Fitting a helical minibinder to a YqaJ recombinase domain

The starting design is a 64-residue minibinder that lays two helices against a mostly helical surface of its target, the YqaJ viral recombinase domain-containing protein from Haemaphysalis longicornis. The sequence used here may be just one domain of that protein.

Target: MHGLLEIKCPYSQKGKSVSQIAEPFYMVKDHQGIFKLDRSHDYYFQVLGQMALAGLSWTDFAVFSDQFMIVERIRFCEQDWAVERPKLDNFFFSVLLPYLAKKCDKRGNAEFASQEKHTLCCKFTLQAQRCQIGT

Starting binder: MTREEIREAIEEIEELMDDIKDLIDELKNDDDIDPAEKANNLRLLRITYGMFEVIVEMLKQELQ

Co-folded model of the target and the binder:
């Protein structure tokens, strides 16, 4: 059984103890005073998507600095992913694939570029499904 | 997948990740796009980049 590990080394907090952490920061105290990754921060959605692709149920999000280390085990939230996934799917097909087609056209082969993008899309889908099944 | 197919997939995905980095840089420097749309696109690109990093990491583990 495996989870993911994500390590951040924020230079902005160098030399500070945990009590001296400067705000704003992506680690925020909950109502019990425990540091948690801010669920509105881009880092949360990054690890959420990583867990979904890997088919894993948790990520240890570690913040490491010279004077402190904070680790939160972030569990995969299906509700949050159900909201985020349609945005990523739409973005992928509406923005990213057209951009990649233009990059392949600059390399001088539009017909191969369209074939390559279809192949990459299929590979991406198969790898995501394989990883979810294999874990 | 054969080991050679895994290496090819890694190469292709890493090239895609480089293209995503280029797009991030282009968007960051684009002052004509609506700021809310720009921020949303950058957020989604960074999420997508991180997801491809996981795929590459998993493929590299299969080569061990």
């Amino acid at each position: 059984m495996h989870g993911l590990l994500e390590i951040k080394c924020p230079y902005s907090q160098k030399g500070k103890s945990v009590s001296q952490i400067a705000e704003p920061f992506y680690m925020v105290k909950d109502h019990q005073g425990i540091f948690k990754l801010d669920r509105s921060h881009d880092y949360y959605f990054q690890v959420l998507g990583q867990m979904a692709l890997a088919g894993l149920s948790w990520t240890d999000f570690a913040v490491f600095s010279d004077q402190f280390m904070i680790v939160e085990r972030i569990r995969f939230c299906e509700q949050d992913w159900a909201v985020e996934r349609p945005k990523l799917d739409n973005f992928f097909f509406s923005v990213l694939l057209p951009y990649l087609a233009k990059k392949c056209d600059k390399r001088g082969n539009a017909e191969f570029a369209s074939q390559e993008k279809h192949t990459l899309c299929c590979k991406f889908t198969l790898q995501a499904q394989r990883c979810q099944i294999g874990t | 997948m054969t080991r050679e197919e895994i290496r090819e997939a890694i190469e292709e995905i890493e090239e895609l990740m480089d293209d995503i980095k280029d797009l991030i840089d282009e968007l960051k420097n684009d002052d004509d796009i609506d700021p809310a749309e720009k921020a949303n696109n950058l957020r989604l690109l960074r999420i997508t980049y991180g997801m491809f990093e996981v795929i590459v990491e998993m493929l590299k583990q299969e080569l061990q």

The binder's first helix runs along the target's L96, Y99 and L100, with acidic side chains reaching to the target's K103, R107 and K123. Its second helix covers the target's stretch from D42 to A54, along with L88, F91 and F124. All structures and binding effects here are computed, not measured, and may be mistaken.

Each variant is compared with the reference, the best design up to that point, beginning with the starting design. Substitutions always refer to the binder.

Is M51L worth pursuing for binding? Result: Not for binding, which is predicted to be unchanged. On the second helix, methionine rests against the target's G49 and L53, and leucine does the same. A few contacts elsewhere drop away, but a nonpolar side chain of similar size appears to serve equally well.

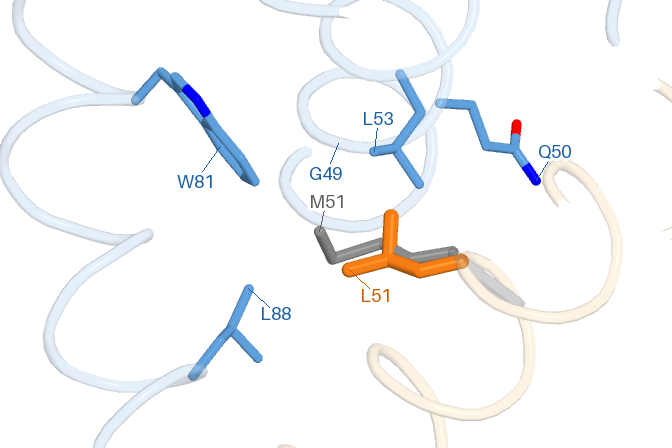
M51L near the target's G49 and L53, with the old side chain in gray, the new one in orange and target residues in blue. Only one of the repeated predictions is pictured each time, with dashes for its possible hydrogen bonds; only those that persist from model to model count as bonds in the text.

Is I20F expected to bind less well than the reference? Result: No, comparable binding is expected. Isoleucine on the first helix touches the target's L96, and the larger phenylalanine reaches L100 as well. The ring suits these nonpolar neighbors but brings no net gain, and the salt bridge from the binder's E12 to the target's K123 disappears.

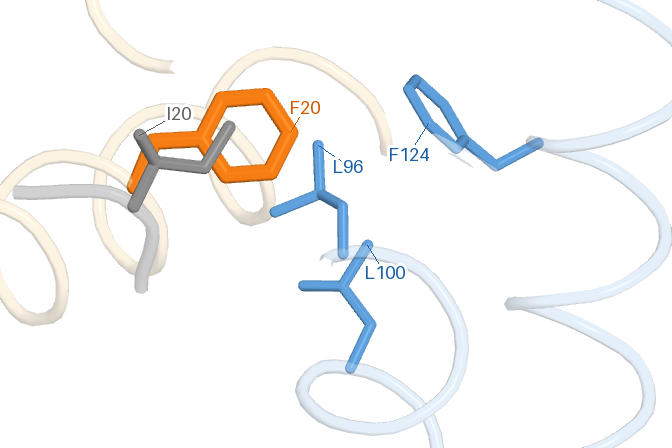
I20F with the target's L96, L100 and F124.

What do E15F and E62D together do to the strength of the complex? Result: Nothing notable, according to the prediction. On the first helix, E15 gives up its salt bridge to the target's R107, and phenylalanine finds no lasting partner. Position 62, near the end of the second helix, makes no stable contact with either side chain. The lost bridge seems dispensable, though a new one from the binder's R46 to the target's D42 may compensate.

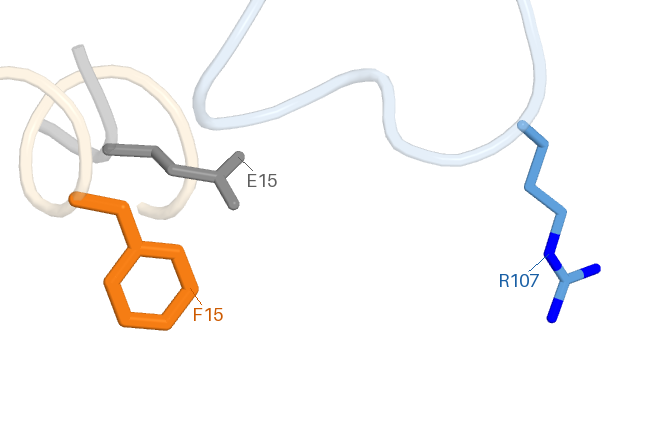
E15F with the target's R107.

Is E62D worth pursuing on its own? Result: Not for affinity, which is computed to stay level. This time the aspartate forms a salt bridge with the target's R130, which the glutamate lacked, while the binder's M58 loses touch with the target's A54. A charge pair at the edge may be worth little because water competes for both partners.

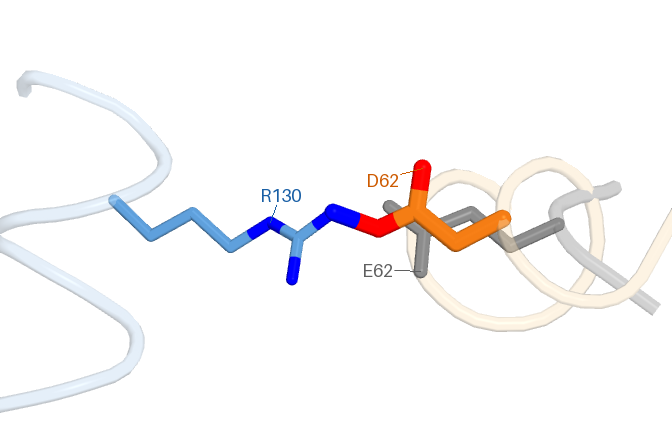
E62D with the target's R130.

Is M51Y predicted to bind less well than the reference? Result: Yes, weaker binding is predicted. Methionine fits against the target's G49 and L53, but the tyrosine variant yields no reliable bound structure, so its contacts cannot be read. Since leucine is tolerated, a plausible inference is that the rigid ring and its hydroxyl are too bulky or too polar for this spot.

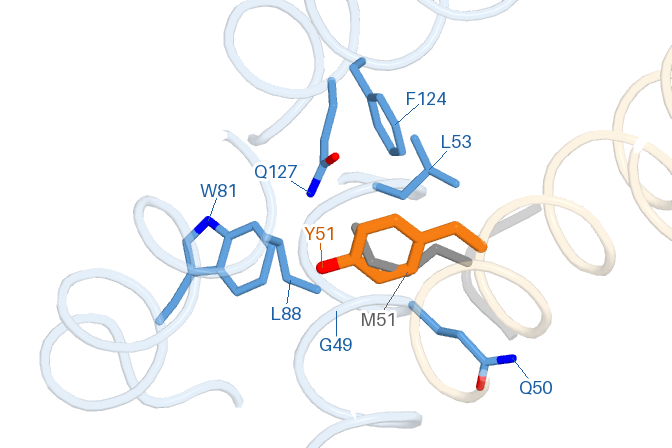
M51Y among the target's G49, L53, W81 and L88.

How does N41Y affect the strength of the complex? Result: The modelled strength hardly moves. Asparagine, early in the second helix, lies against the target's F91, and so does tyrosine. Aromatic rings can pair well, but this one finds no further partner. Elsewhere, the binder's T48 gains contact with the target's F92 and L96, while its E26 lets go of the target's Y99.

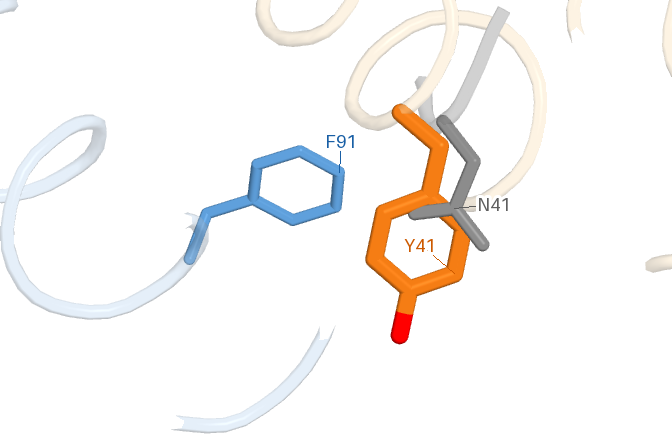
N41Y with the target's F91.

Is D19E a useful change for binding? Result: No, predicted binding is about the same. Aspartate on the first helix touches the target's L100 and K103 and forms salt bridges with K103 and R107. Glutamate has the same charge and a longer reach, yet keeps only the L100 contact. The binder's D22 also loses its bridge to the target's K103. The contacts do not explain why this costs so little.

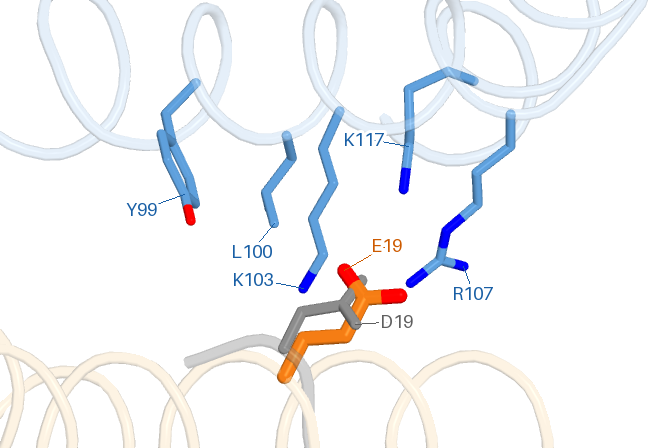
D19E with the target's L100, K103 and R107.

Is weaker binding expected from D19N with E62L? Result: No, similar binding is expected. Asparagine preserves the shape of D19 and its packing on the target's L100 and K103, replacing the salt bridges with a hydrogen bond to K103. Leucine at 62, like glutamate, has no consistent contact. Taken with D19E, this suggests that the charge pairs at 19 are not essential.

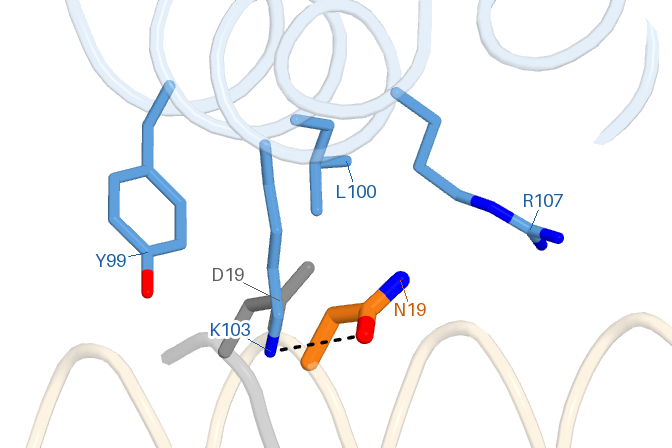
D19N with the target's L100, K103 and R107.

What do I47Y and M58L do to the complex? Result: They weaken it greatly in the prediction. In the reference, I47 in the middle of the second helix nestles among the target's F45, Q46 and L88, and M58 farther along touches the target's A54. No dependable binding arrangement emerges for the variant. Crowding by tyrosine at 47 is a reasonable suspicion, but neither substitution is tested alone, so the cause stays open.

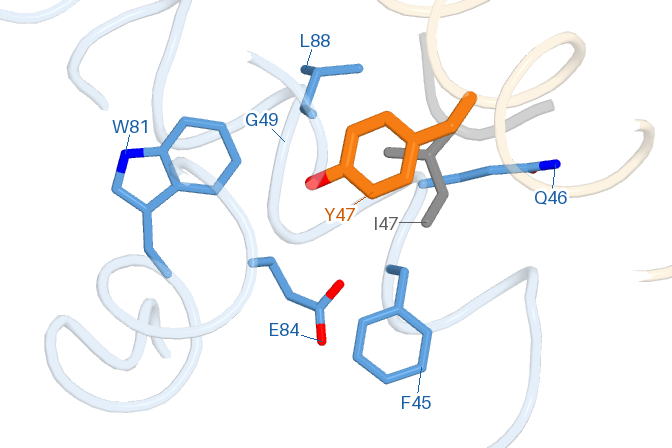
I47Y among the target's F45, Q46 and L88.

Is E62A worth pursuing for binding? Result: Not on this prediction, which shows no real change. Neither glutamate nor alanine holds a contact with the target. With aspartate and leucine also tolerated, position 62 appears to contribute little, whatever its charge.

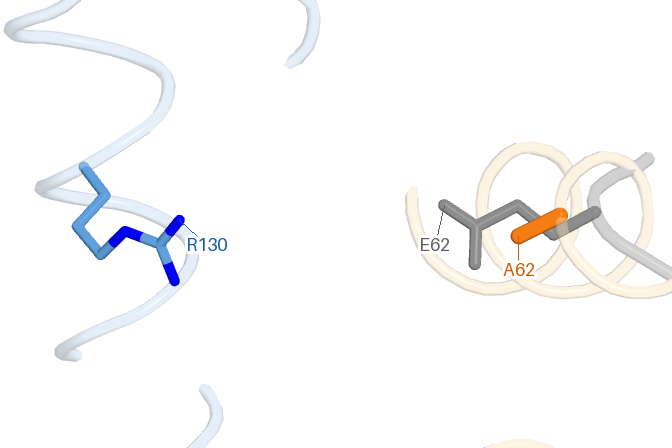
E62A with the target's R130.

Would L59F be expected to bind less well than the reference? Result: No, it is expected to bind about as well. Leucine, late in the second helix, does not engage the target in any lasting way, and neither does phenylalanine. Extra nonpolar surface presumably helps only when it has something to rest against.

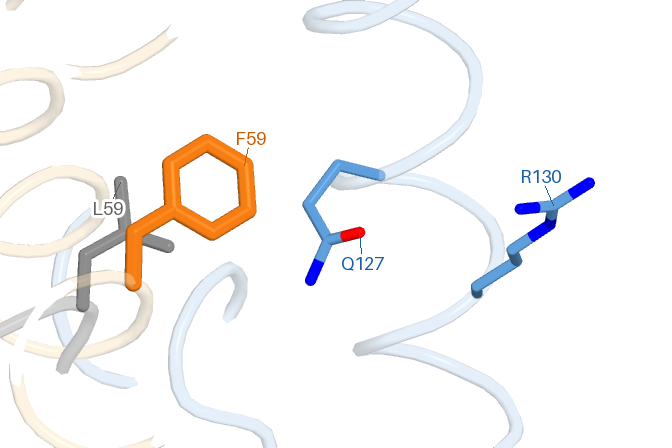
L59F with the target's Q127 and R130.

What does E12R do to the strength of the complex? Result: Nothing notable is predicted. Reversing the charge on the first helix removes the salt bridge to the target's K123, and arginine settles on no new partner. The same bridge vanishes in several other variants without a penalty, so it probably carries little of the interface.

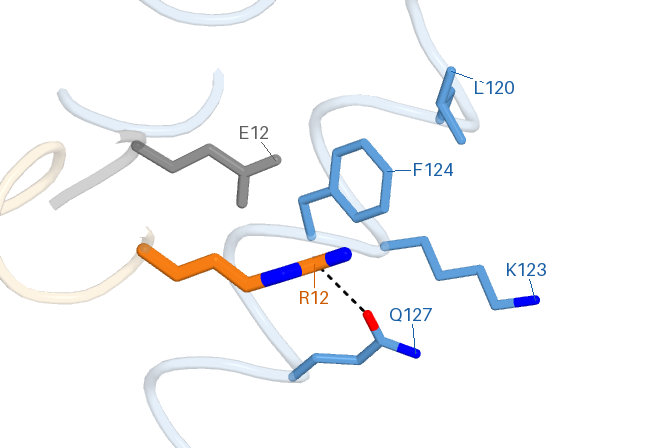
E12R with the target's K123 and nearby L120, F124 and Q127.

Is V54L worth pursuing for binding? Result: Yes, it is predicted to bind better. Valine on the second helix touches only the target's Q50. Leucine keeps that contact and extends to the target's L53 and to L4, which lies on a strand. The longer side chain likely buries nonpolar surface that valine cannot reach, outweighing the loss of the binder's M58 contact with the target's A54. Leucine also sits more comfortably in a helix. This variant becomes the reference.

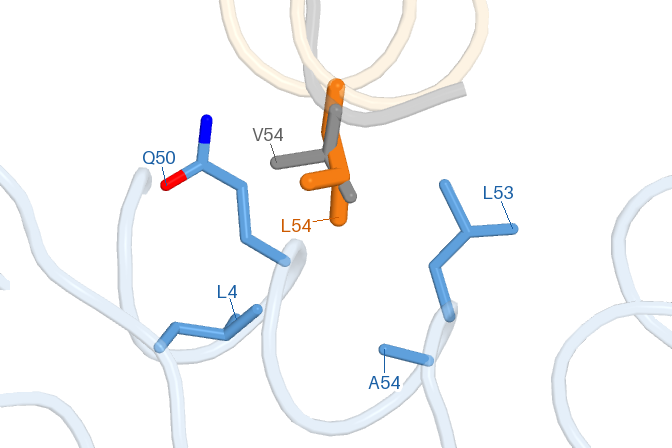
V54L with the target's L4, Q50, L53 and A54.

Is M51N predicted to bind less well than this new reference? Result: Yes, much weaker binding is predicted. Asparagine still touches the target's L53 but loses methionine's contact with G49, and the binder's L54 comes away from the target's L4. A short polar amide probably underfills the site and sheds water without gaining hydrogen bonds in return. Together with the leucine and tyrosine variants, this points to a need for a medium-sized nonpolar side chain.

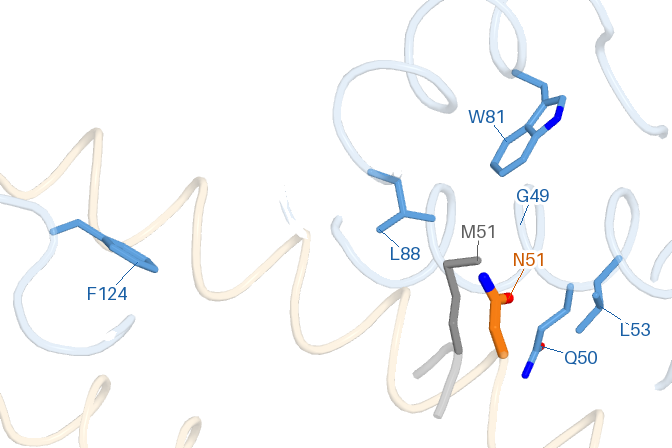
M51N among the target's G49, Q50 and L53.

How does R43Q change the strength of the complex? Result: It weakens the modelled complex. Arginine on the second helix lies against the target's D42 and forms a salt bridge with E84, despite the like charge of the target's K87 nearby. Glutamine gives up both contacts and touches the target's F45 instead, while the binder's I47 loses the target's Q46. A long, positive side chain seems to suit this acidic spot, perhaps also steadying the packing beside it.

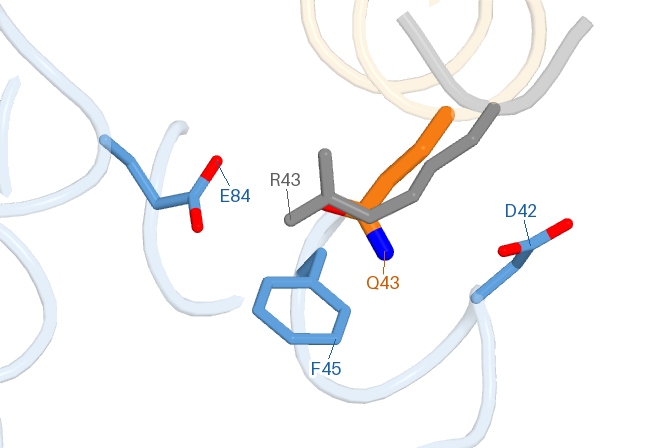
R43Q with the target's D42, F45 and E84.

Is the combination of E15Q and G50A worth pursuing? Result: Yes, its computed binding is better. Glutamine at 15 rests against the target's R107 where glutamate made a salt bridge, and the binder's D19 loses its bridge to the target's K103. On the second helix, alanine retains glycine's backbone hydrogen bond to the target's Q50 and adds packing against the target's Q46 and Q50. Its methyl group may fill a small gap and stabilize the helix, but neither substitution is tested separately, so the credit belongs to the pair. Both join V54L in the reference.

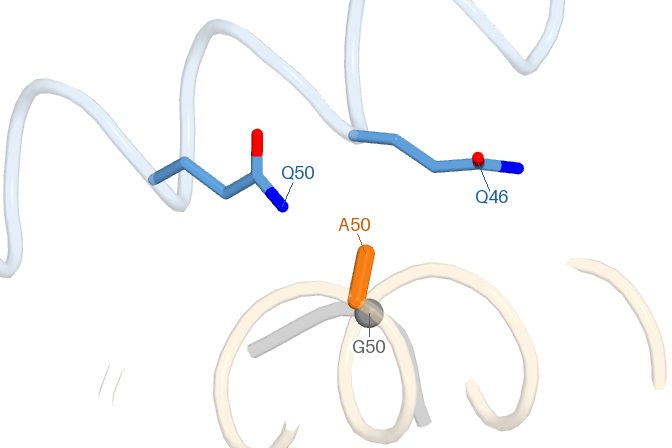
G50A with the target's Q46 and Q50.

Would T48Y be expected to bind less well than the reference? Result: No, better binding is expected. Threonine in the middle of the second helix only grazes the target's L88 and L96. Tyrosine settles against both, adds the target's F91 and F92, and forms a hydrogen bond to the backbone of L88. The likely explanation is that the ring fills a roomy nonpolar pocket while its hydroxyl finds a polar partner. The substitution is kept.

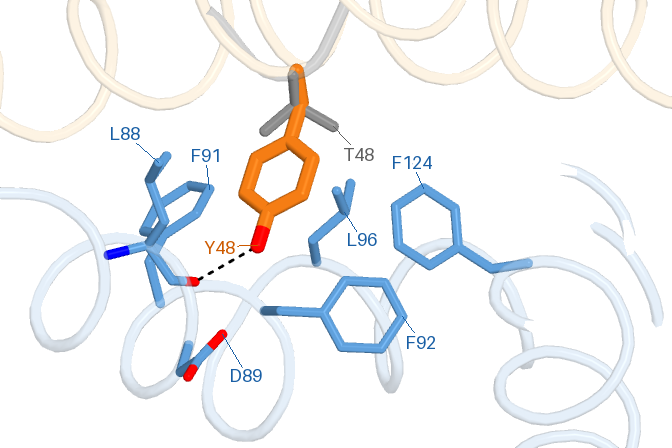
T48Y among the target's L88, F91, F92 and L96.

The best design overall carries E15Q, T48Y, G50A and V54L. It is predicted to bind far better than the starting design, and its interface is modelled with confidence.

Final binder: MTREEIREAIEEIEQLMDDIKDLIDELKNDDDIDPAEKANNLRLLRIYYAMFELIVEMLKQELQ

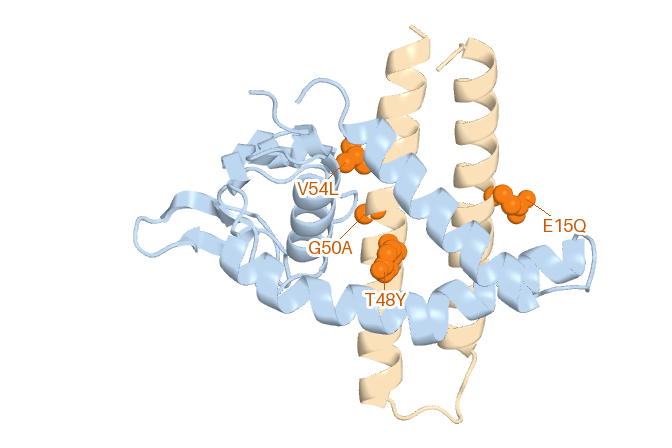
The final complex, with the target in pale blue, the binder in pale orange and side chains that differ from the start as orange spheres.

For this target, the predictions favor a closely fitted second helix. They favor tyrosine at binder position 48 for the target's L88, F91, F92 and L96 pocket, and leucine at 54 to reach the target's L4. Position 51 does best with methionine or leucine against the target's G49 and L53, and 43 with arginine beside the target's D42 and E84. Alanine at 50 is favored in combination with glutamine at 15. The binder's L44 and I47 complete this face, while its L16, I20 and L23 hold the first helix against the target's L100, L96 and Y99.

The predictions argue against tyrosine or asparagine at 51, glutamine at 43, and I47Y combined with M58L. They give little reason to adjust the salt bridges at 12, 19 or 62, or to add rings at 20, 41 or 59. Larger side chains are favored where the target offers unfilled nonpolar space that they can reach.